# Nanobody mutations against an Anaerosporobacter sulfurtransferase

The target was a rhodanese-related sulfurtransferase from Anaerosporobacter.

Target sequence: MTFYGIKYNRMVGDIMCFETISAKALNTYMQSSSYILIDLRDYADYRRGHIPTARSIPYDDLMNNINQLDKGKKYILYCDRGSMSMLMSKELCTLGYSVINIYGGIHAYRGVLER

Starting nanobody, numbered sequentially along the chain: QVQLQESGGGLVQAGGSLRLSCAVSGSNFIVYNMGWYRQAPGKQREFVASISDSGDTNYRDSVKGRFTISRDNAKNTVYLQMNSLKPEDTAVYYCNALVSLRSEGPTYRFYWGQGTQVTVSS

Backbone model:
Amino acid sequence: MTFYGIKYNRMVGDIMCFETISAKALNTYMQSSSYILIDLRDYADYRRGHIPTARSIPYDDLMNNINQLDKGKKYILYCDRGSMSMLMSKELCTLGYSVINIYGGIHAYRGVLER
Amino acid sequence: QVQLQESGGGLVQAGGSLRLSCAVSGSNFIVYNMGWYRQAPGKQREFVASISDSGDTNYRDSVKGRFTISRDNAKNTVYLQMNSLKPEDTAVYYCNALVSLRSEGPTYRFYWGQGTQVTVSS
């Protein structure tokens, strides 16, 4: 349900407190504001290749330390295929964080990866 | 590597005060957020307070107005001033820090201290 450059806020009877974007929209978002890009995959996967500028915070590490991110910052989250990053985005935004999820995770990303 | 060391815990009567300290030591690291958590016997560890590297603070509702978190960035040290202590504040207090190790590139890692006991008697 995600289109390039179009916010995904669809819920039957509910409104999500976080935005989902396509991987194609990522550069536009990164250029328009100071976002911190977070790779929720395991560190080994991060080392094999990650989206440029991404910081490694594996899902379980972040979930166990969920109050330790700076609430004054804005975050974009991705994982392998988008499901774990959607779950984390919900948890973080419920706690008051400014977060965006990437639909389809790193598998939807078509740019050059960083190592 | 990076180590966190808490100090300042102890026994205090209700209504009293304590000041906890936690220093981050090691080499080749950057410290971002620092914070305090606590765990009473038989209970889950709970968030108490955090402070960003820019000084933005957050508190658990039950401690707002009684506890103050602060930091000294030159010493990589975080403090928790605890006033008007209550028996329900009795717990082991743990320091936590969000750290990037220069050897790993742009990573975020969470480090925990060993804990310091705070006991508030009625």

All structures and effects described here were computed, and none was measured experimentally.

## CDR1 and CDR3 side chains

Trial 1 introduced N33R/A97S into the starting design, the first parent, and predicted binding was far weaker. In CDR1, N33 had hydrogen-bonded to the backbone of target Q68 and L69 and rested against Q68 and D70, while A97 in CDR3 only grazed target Q68. The mutant could not be placed reliably. Arginine may be too long for this site, although its effect was not separated from the serine's.

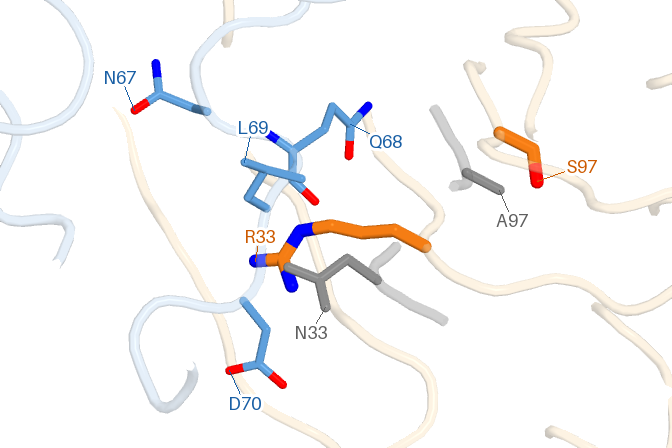
N33R/A97S is shown near target Q68, L69 and D70, with old side chains in gray, new ones in orange and target residues in blue. These views use one predicted model apiece and draw its polar contacts as dashes; the text follows the consensus of the predictions, so the two can differ.

Trial 2, R109Q alone, came out far behind the parent in the prediction. This CDR3 arginine had only brushed target Y43, yet a shorter, neutral glutamine left no dependable binding geometry. That faint contact did not explain so large a loss.

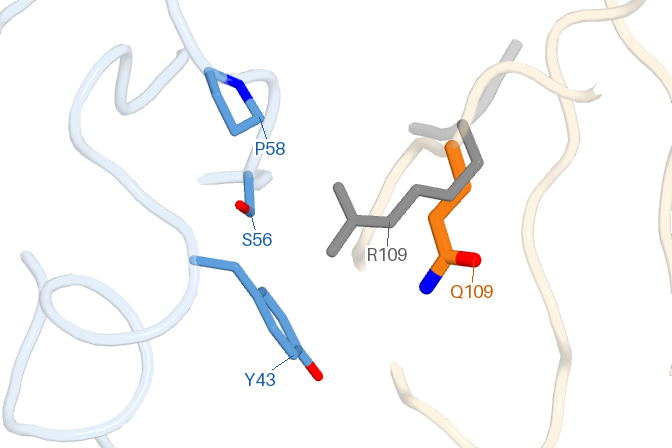
R109Q is shown with target Y43, S56 and P58.

In trial 3, T107E/F110L was computed to be highly unfavorable. Binder T107 had lain against target Y43 and S56, and the F110 ring against target I57, D61, L62, N65 and Q68. No credible complex emerged. Leucine may have covered too little of that broad patch, or glutamate may have put a charge where a compact, neutral group fitted.

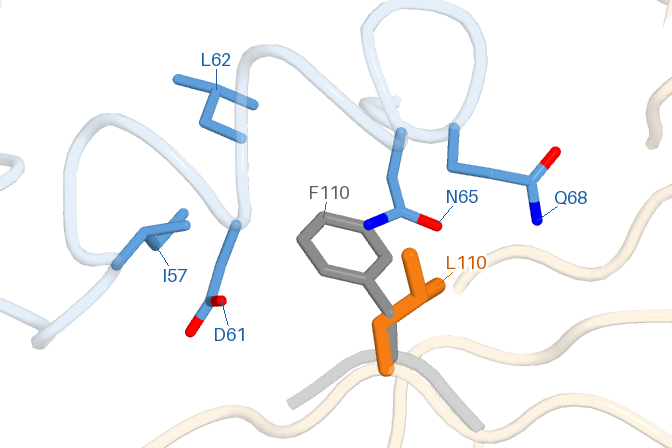
F110L is laid onto the parent's pose beside target I57, D61, L62, N65 and Q68.

Trial 4 tested S100T/E104R, and the predicted effect was strongly negative. In CDR3, S100 had skimmed target R55 and E104 had leaned on target Y43. The mutant's placement was uncertain. Reversing the charge at 104 was the larger chemical change, but the pair did not isolate it.

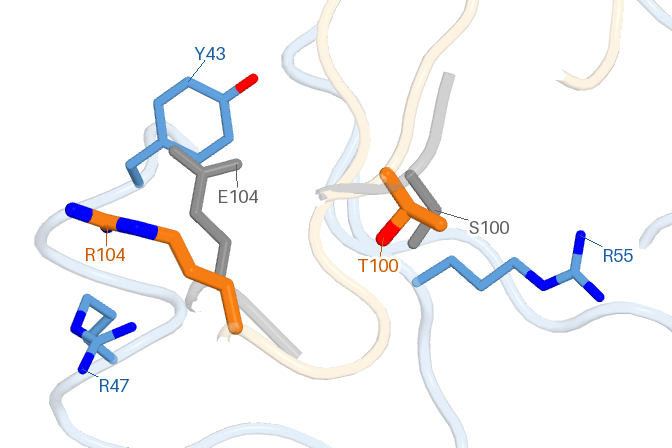
S100T/E104R is shown with target Y43, R47 and R55.

L98I/F110L, in trial 5, was expected to hurt greatly. Binder L98 had made only glancing contact with target Q68 and L69, and the new contacts could not be established. This second loss involving F110L suggested that the broad aromatic face mattered, though isoleucine's branching near the backbone could also have disturbed CDR3.

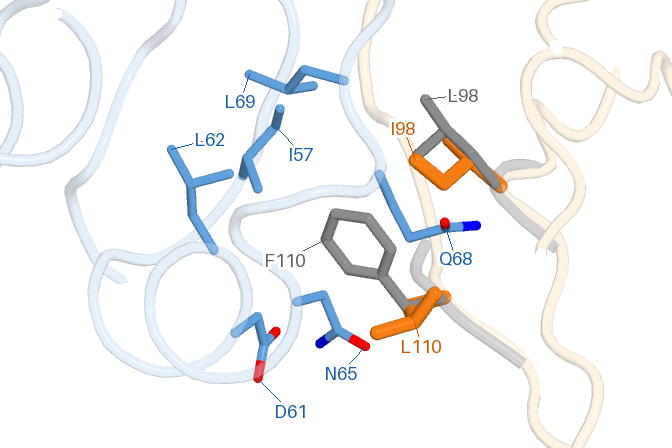
L98I/F110L is overlaid on the parent's pose near target I57, L62, Q68 and L69.

Trial 6 combined G35T/F110Q and gave much weaker predicted binding. G35 in CDR1 had scarcely reached target Q68, and the mutant found no convincing position. Polar glutamine would plausibly suit target I57 and L62 less well than phenylalanine did, while threonine added bulk where there had been no side chain.

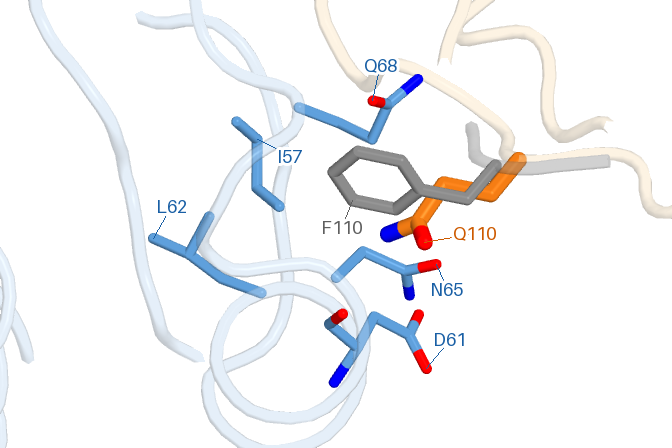
F110Q is laid onto the parent's pose among target I57, D61, L62, N65 and Q68.

## Around target residues 53–57 and 65–72

For D53S/Y108F in trial 7, the predicted effect was sharply negative. D53 in CDR2 had sat near the similarly charged target D70. Y108 in CDR3 had covered target R55 and I57 and formed a backbone hydrogen bond with S56. Removing a repulsion and a hydroxyl looked mild, yet no reliable complex resulted, and the parent's contacts offered no clear reason.

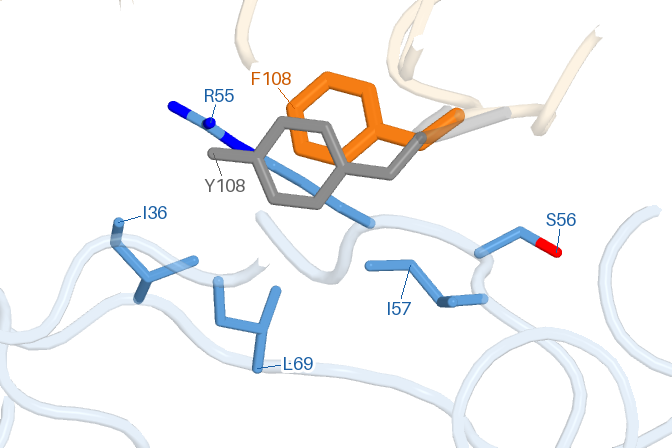
Y108F is shown with target I36, R55, S56, I57 and L69.

Trial 8, L98M, came out about level with the parent in the prediction. Like leucine, methionine only grazed target Q68 and L69. Binder E104 gained a backbone hydrogen bond to target Y43, while binder N33 lost its bond to target L69 and, along with S52, its packing against target D70. These shifts may have offset each other, and the mutation was not kept.

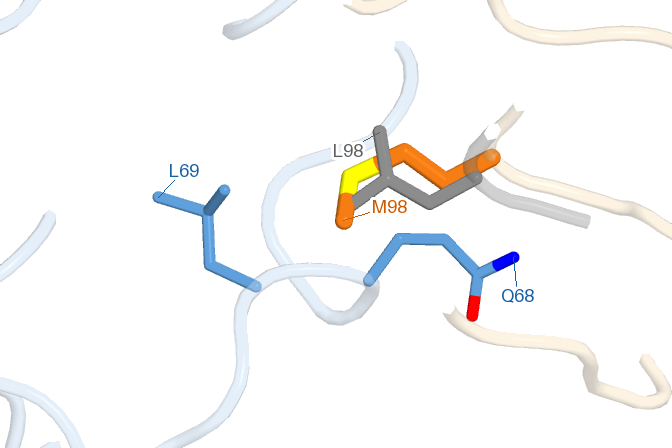
L98M is shown beside target Q68 and L69.

Trial 9 paired S52T/P106Y, which was computed to be very unfavorable. S52 in CDR2 had rested on target D70, and the backbone of P106 in CDR3 had hydrogen-bonded to target Y46 and S56. The mutant's geometry was too uncertain to read. An extra methyl could have crowded target D70, or the large tyrosine could have displaced CDR3.

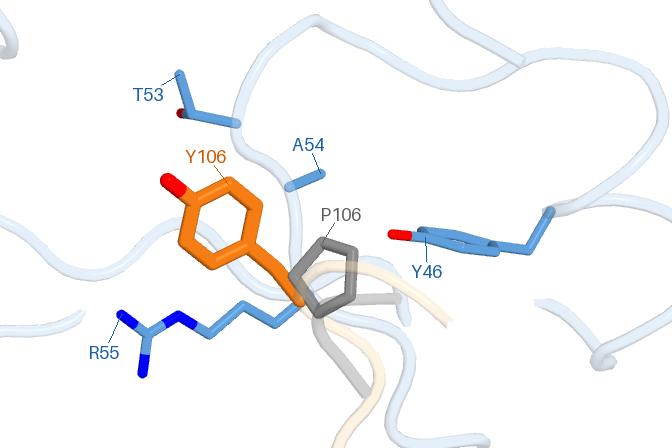
P106Y is shown with target Y46, T53, A54 and R55.

With N33I/S54N, trial 10 fell far behind in the prediction. Isoleucine has no side-chain group to replace the hydrogen bonds from binder N33 to the backbone of target Q68 and L69, whereas binder S54 had hardly met target D70. That made position 33 the likelier cause, but there was no trustworthy complex to confirm it.

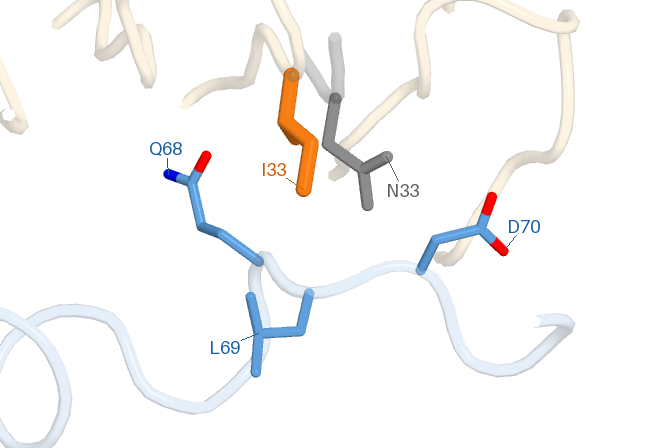
N33I is shown beside target Q68, L69 and D70.

Predicted binding was also much weaker in trial 11, with N96H/E104F. At the base of CDR3, N96 had hydrogen-bonded to target N65 and Q68, while binder E104 had touched target Y43. The mutant could not be positioned with confidence. A histidine ring may have failed to match the small amide's bonding geometry, though the phenylalanine could have contributed.

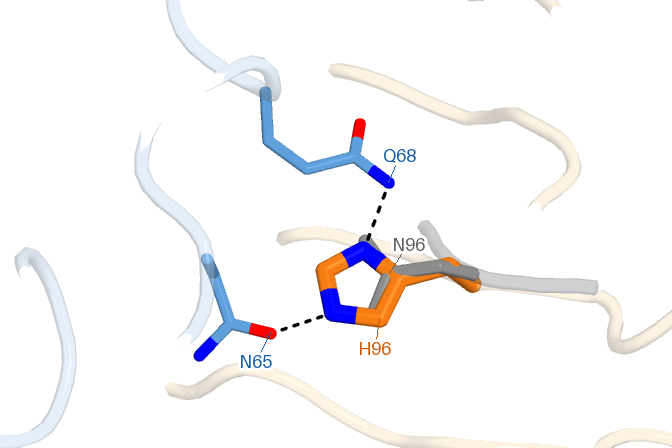
N96H is shown with target N65 and Q68.

Trial 12 made T107V/Y108W, and the predicted effect was positive. Valine, similar in shape to threonine but nonpolar, stayed against target Y43 and S56. Tryptophan kept the tyrosine's contacts with target R55 and I57 and its backbone bond to S56, and also reached I36 and L69. Binder E104 lost its packing against target Y43, and binder P106 its bond to target Y46. Wider hydrophobic coverage plausibly outweighed those losses, although neither mutation was tested alone. Both were carried into the new parent.

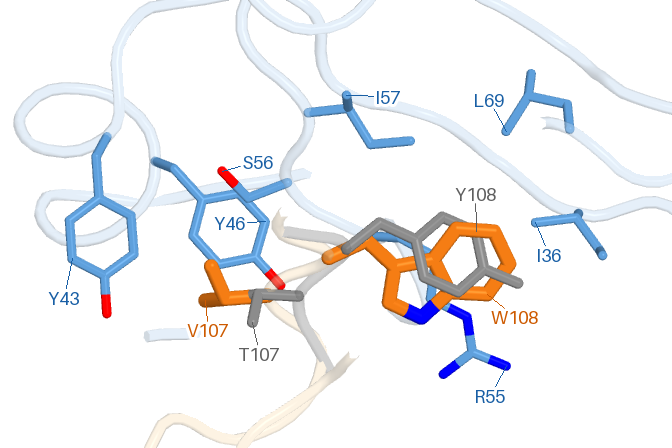
T107V/Y108W is shown with target I36, Y43, R55, S56, I57 and L69.

In trial 13, S52D/F110W was expected to hurt substantially relative to that parent. No dependable arrangement was found. Aspartate would bring a negative charge to where serine had touched target D70, and tryptophan might overfill the phenylalanine's site around target I57, L62 and Q68. Either could account for the loss.

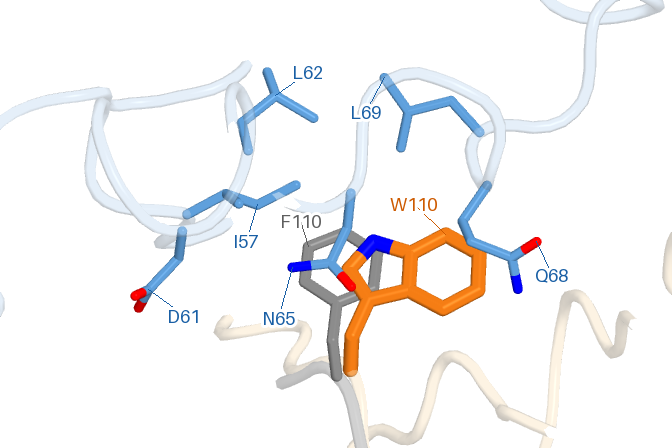
F110W is overlaid on the parent's pose near target I57, D61, L62, N65 and Q68.

## CDR2 and the target loop at D70

Trial 14, N33Q/D56Y, left predicted binding essentially unchanged. Binder Q33 still lay against target Q68 and D70 but lacked the asparagine's hydrogen bond to the Q68 backbone. Tyrosine at binder position 56 removed a negative charge near target D70 and settled against K71 and G72, while binder S52 gained a hydrogen bond to target D70. A gain in CDR2 may have balanced a loss in CDR1. The parent was retained.

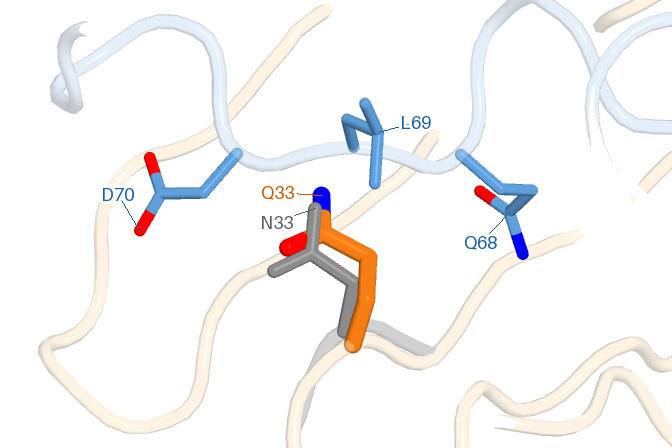
N33Q is shown beside target Q68, L69 and D70.

S52K alone, in trial 15, was computed to be strongly unfavorable. Lysine touched target D70 as serine had, but no salt bridge appeared despite the opposite charges. Elsewhere, framework Y37 lost the hydrogen bond it made to target Q68 in the parent, and binder F110 lost contact with target I57. The longer side chain may have pushed the surfaces out of alignment.

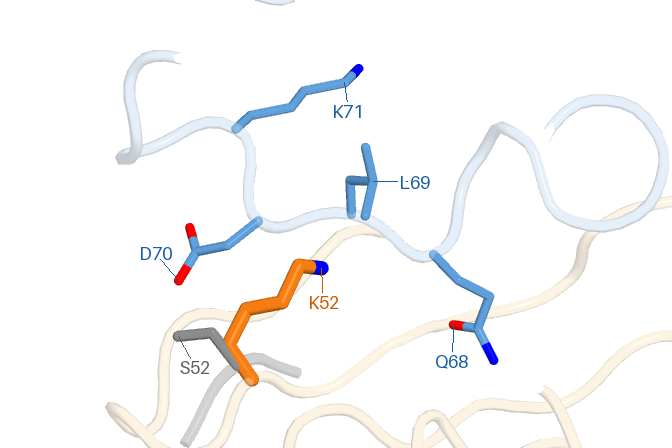
S52K is shown with target Q68, L69, D70 and K71.

Trial 16 tested D56N, which came out ahead in the prediction. The binder's aspartate had placed a like charge near target D70, whereas asparagine nestled against D70 and hydrogen-bonded to it. Binder S52 gained a bond to the same residue. Exchanging repulsion for a hydrogen-bond donor of nearly the same size probably explained the gain, even though binder W108 lost contact with target L69 and framework W112 lost its bond to target N65. D56N joined the parent.

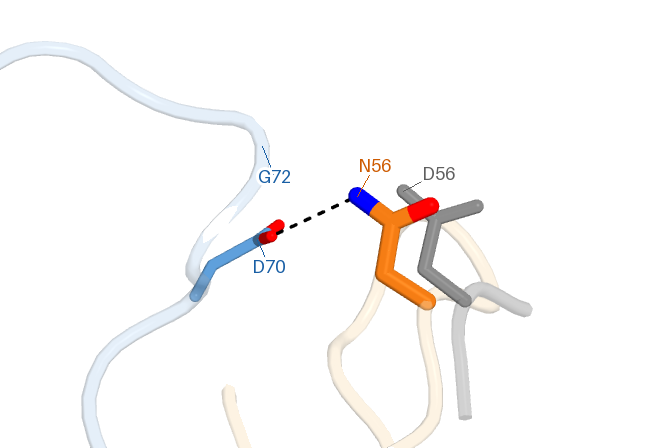
D56N is shown beside target D70 and G72.

## CDR2 and the CDR3 stretch along target S56

Predicted binding was weaker with N56S/W108F in trial 17. The shorter serine only brushed target D70 and G72, giving up the asparagine's hydrogen bond, although binder S54 formed one to target D70. Phenylalanine held on to target R55, S56 and I57 but no longer reached I36, and binder F110 slipped off target I57. Both smaller side chains thus lost contacts, so either might have been responsible. Neither was kept.

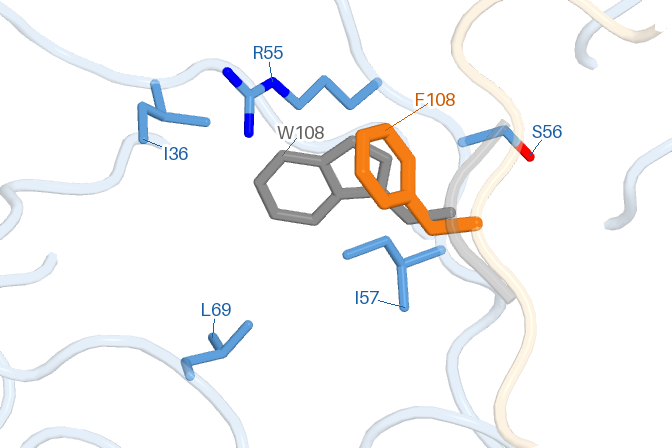
W108F is shown with target I36, R55, S56, I57 and L69.

Trial 18 introduced G105P/P106L and was computed to be favorable. Binder position 105 made no lasting target contact as either glycine or proline. L106 kept the old proline's contact with target R55 and backbone bond with S56, and extended to T53. Binder E104 gained a hydrogen bond to target Y43, and binder R109 gained bonds to the backbone and side chain of target S56. The relocated proline may have steadied the loop while leucine added packing, but their contributions were not separated. Both were kept.

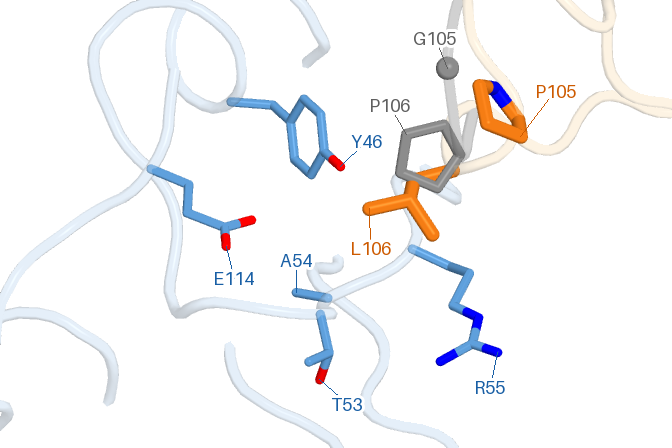
G105P/P106L is shown with target Y46, T53, A54, R55 and E114.

## The whole interface

The best design carried D56N/G105P/P106L/V107/W108 in place of the starting residues, the last two from T107V/Y108W. Its predicted binding was far stronger than that of the starting nanobody, and its interface was modelled with confidence.

Final sequence: QVQLQESGGGLVQAGGSLRLSCAVSGSNFIVYNMGWYRQAPGKQREFVASISDSGNTNYRDSVKGRFTISRDNAKNTVYLQMNSLKPEDTAVYYCNALVSLRSEPLVWRFYWGQGTQVTVSS

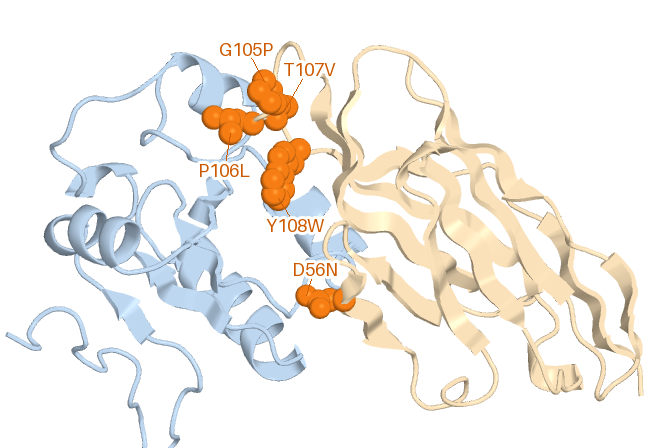
The final complex is shown with the target in pale blue, the binder in pale orange and side chains that differ from the start as orange spheres.

The predictions favor a CDR3 that pairs its backbone with target S56 and covers the surrounding surface with nonpolar side chains: leucine at 106 after proline at 105, compact valine at 107, and a large aromatic at 108 that reaches target I36. These preferences came from paired mutations. They also favor keeping binder R109, whose replacement alone was costly, and F110 over target I57 and L62. Every variant with another residue at 110 fell far behind, though each carried a second mutation.

Along target N65 to D70, the predictions favor compact, neutral hydrogen-bonding residues. Binder N33 and N96 engage target Q68, N96 also reaches target N65, and binder S52 and N56 bond to target D70. Framework Y37 and F47 add aromatic contacts to target Q68 and N67.

The predictions argue against aspartate at binder position 56, lysine at 52 and glutamine at 109, and more tentatively against other enlargements at 52 or losing the amides at 33 and 96. Beside target D70, they favor a well-fitted neutral donor over a long side chain of opposite charge.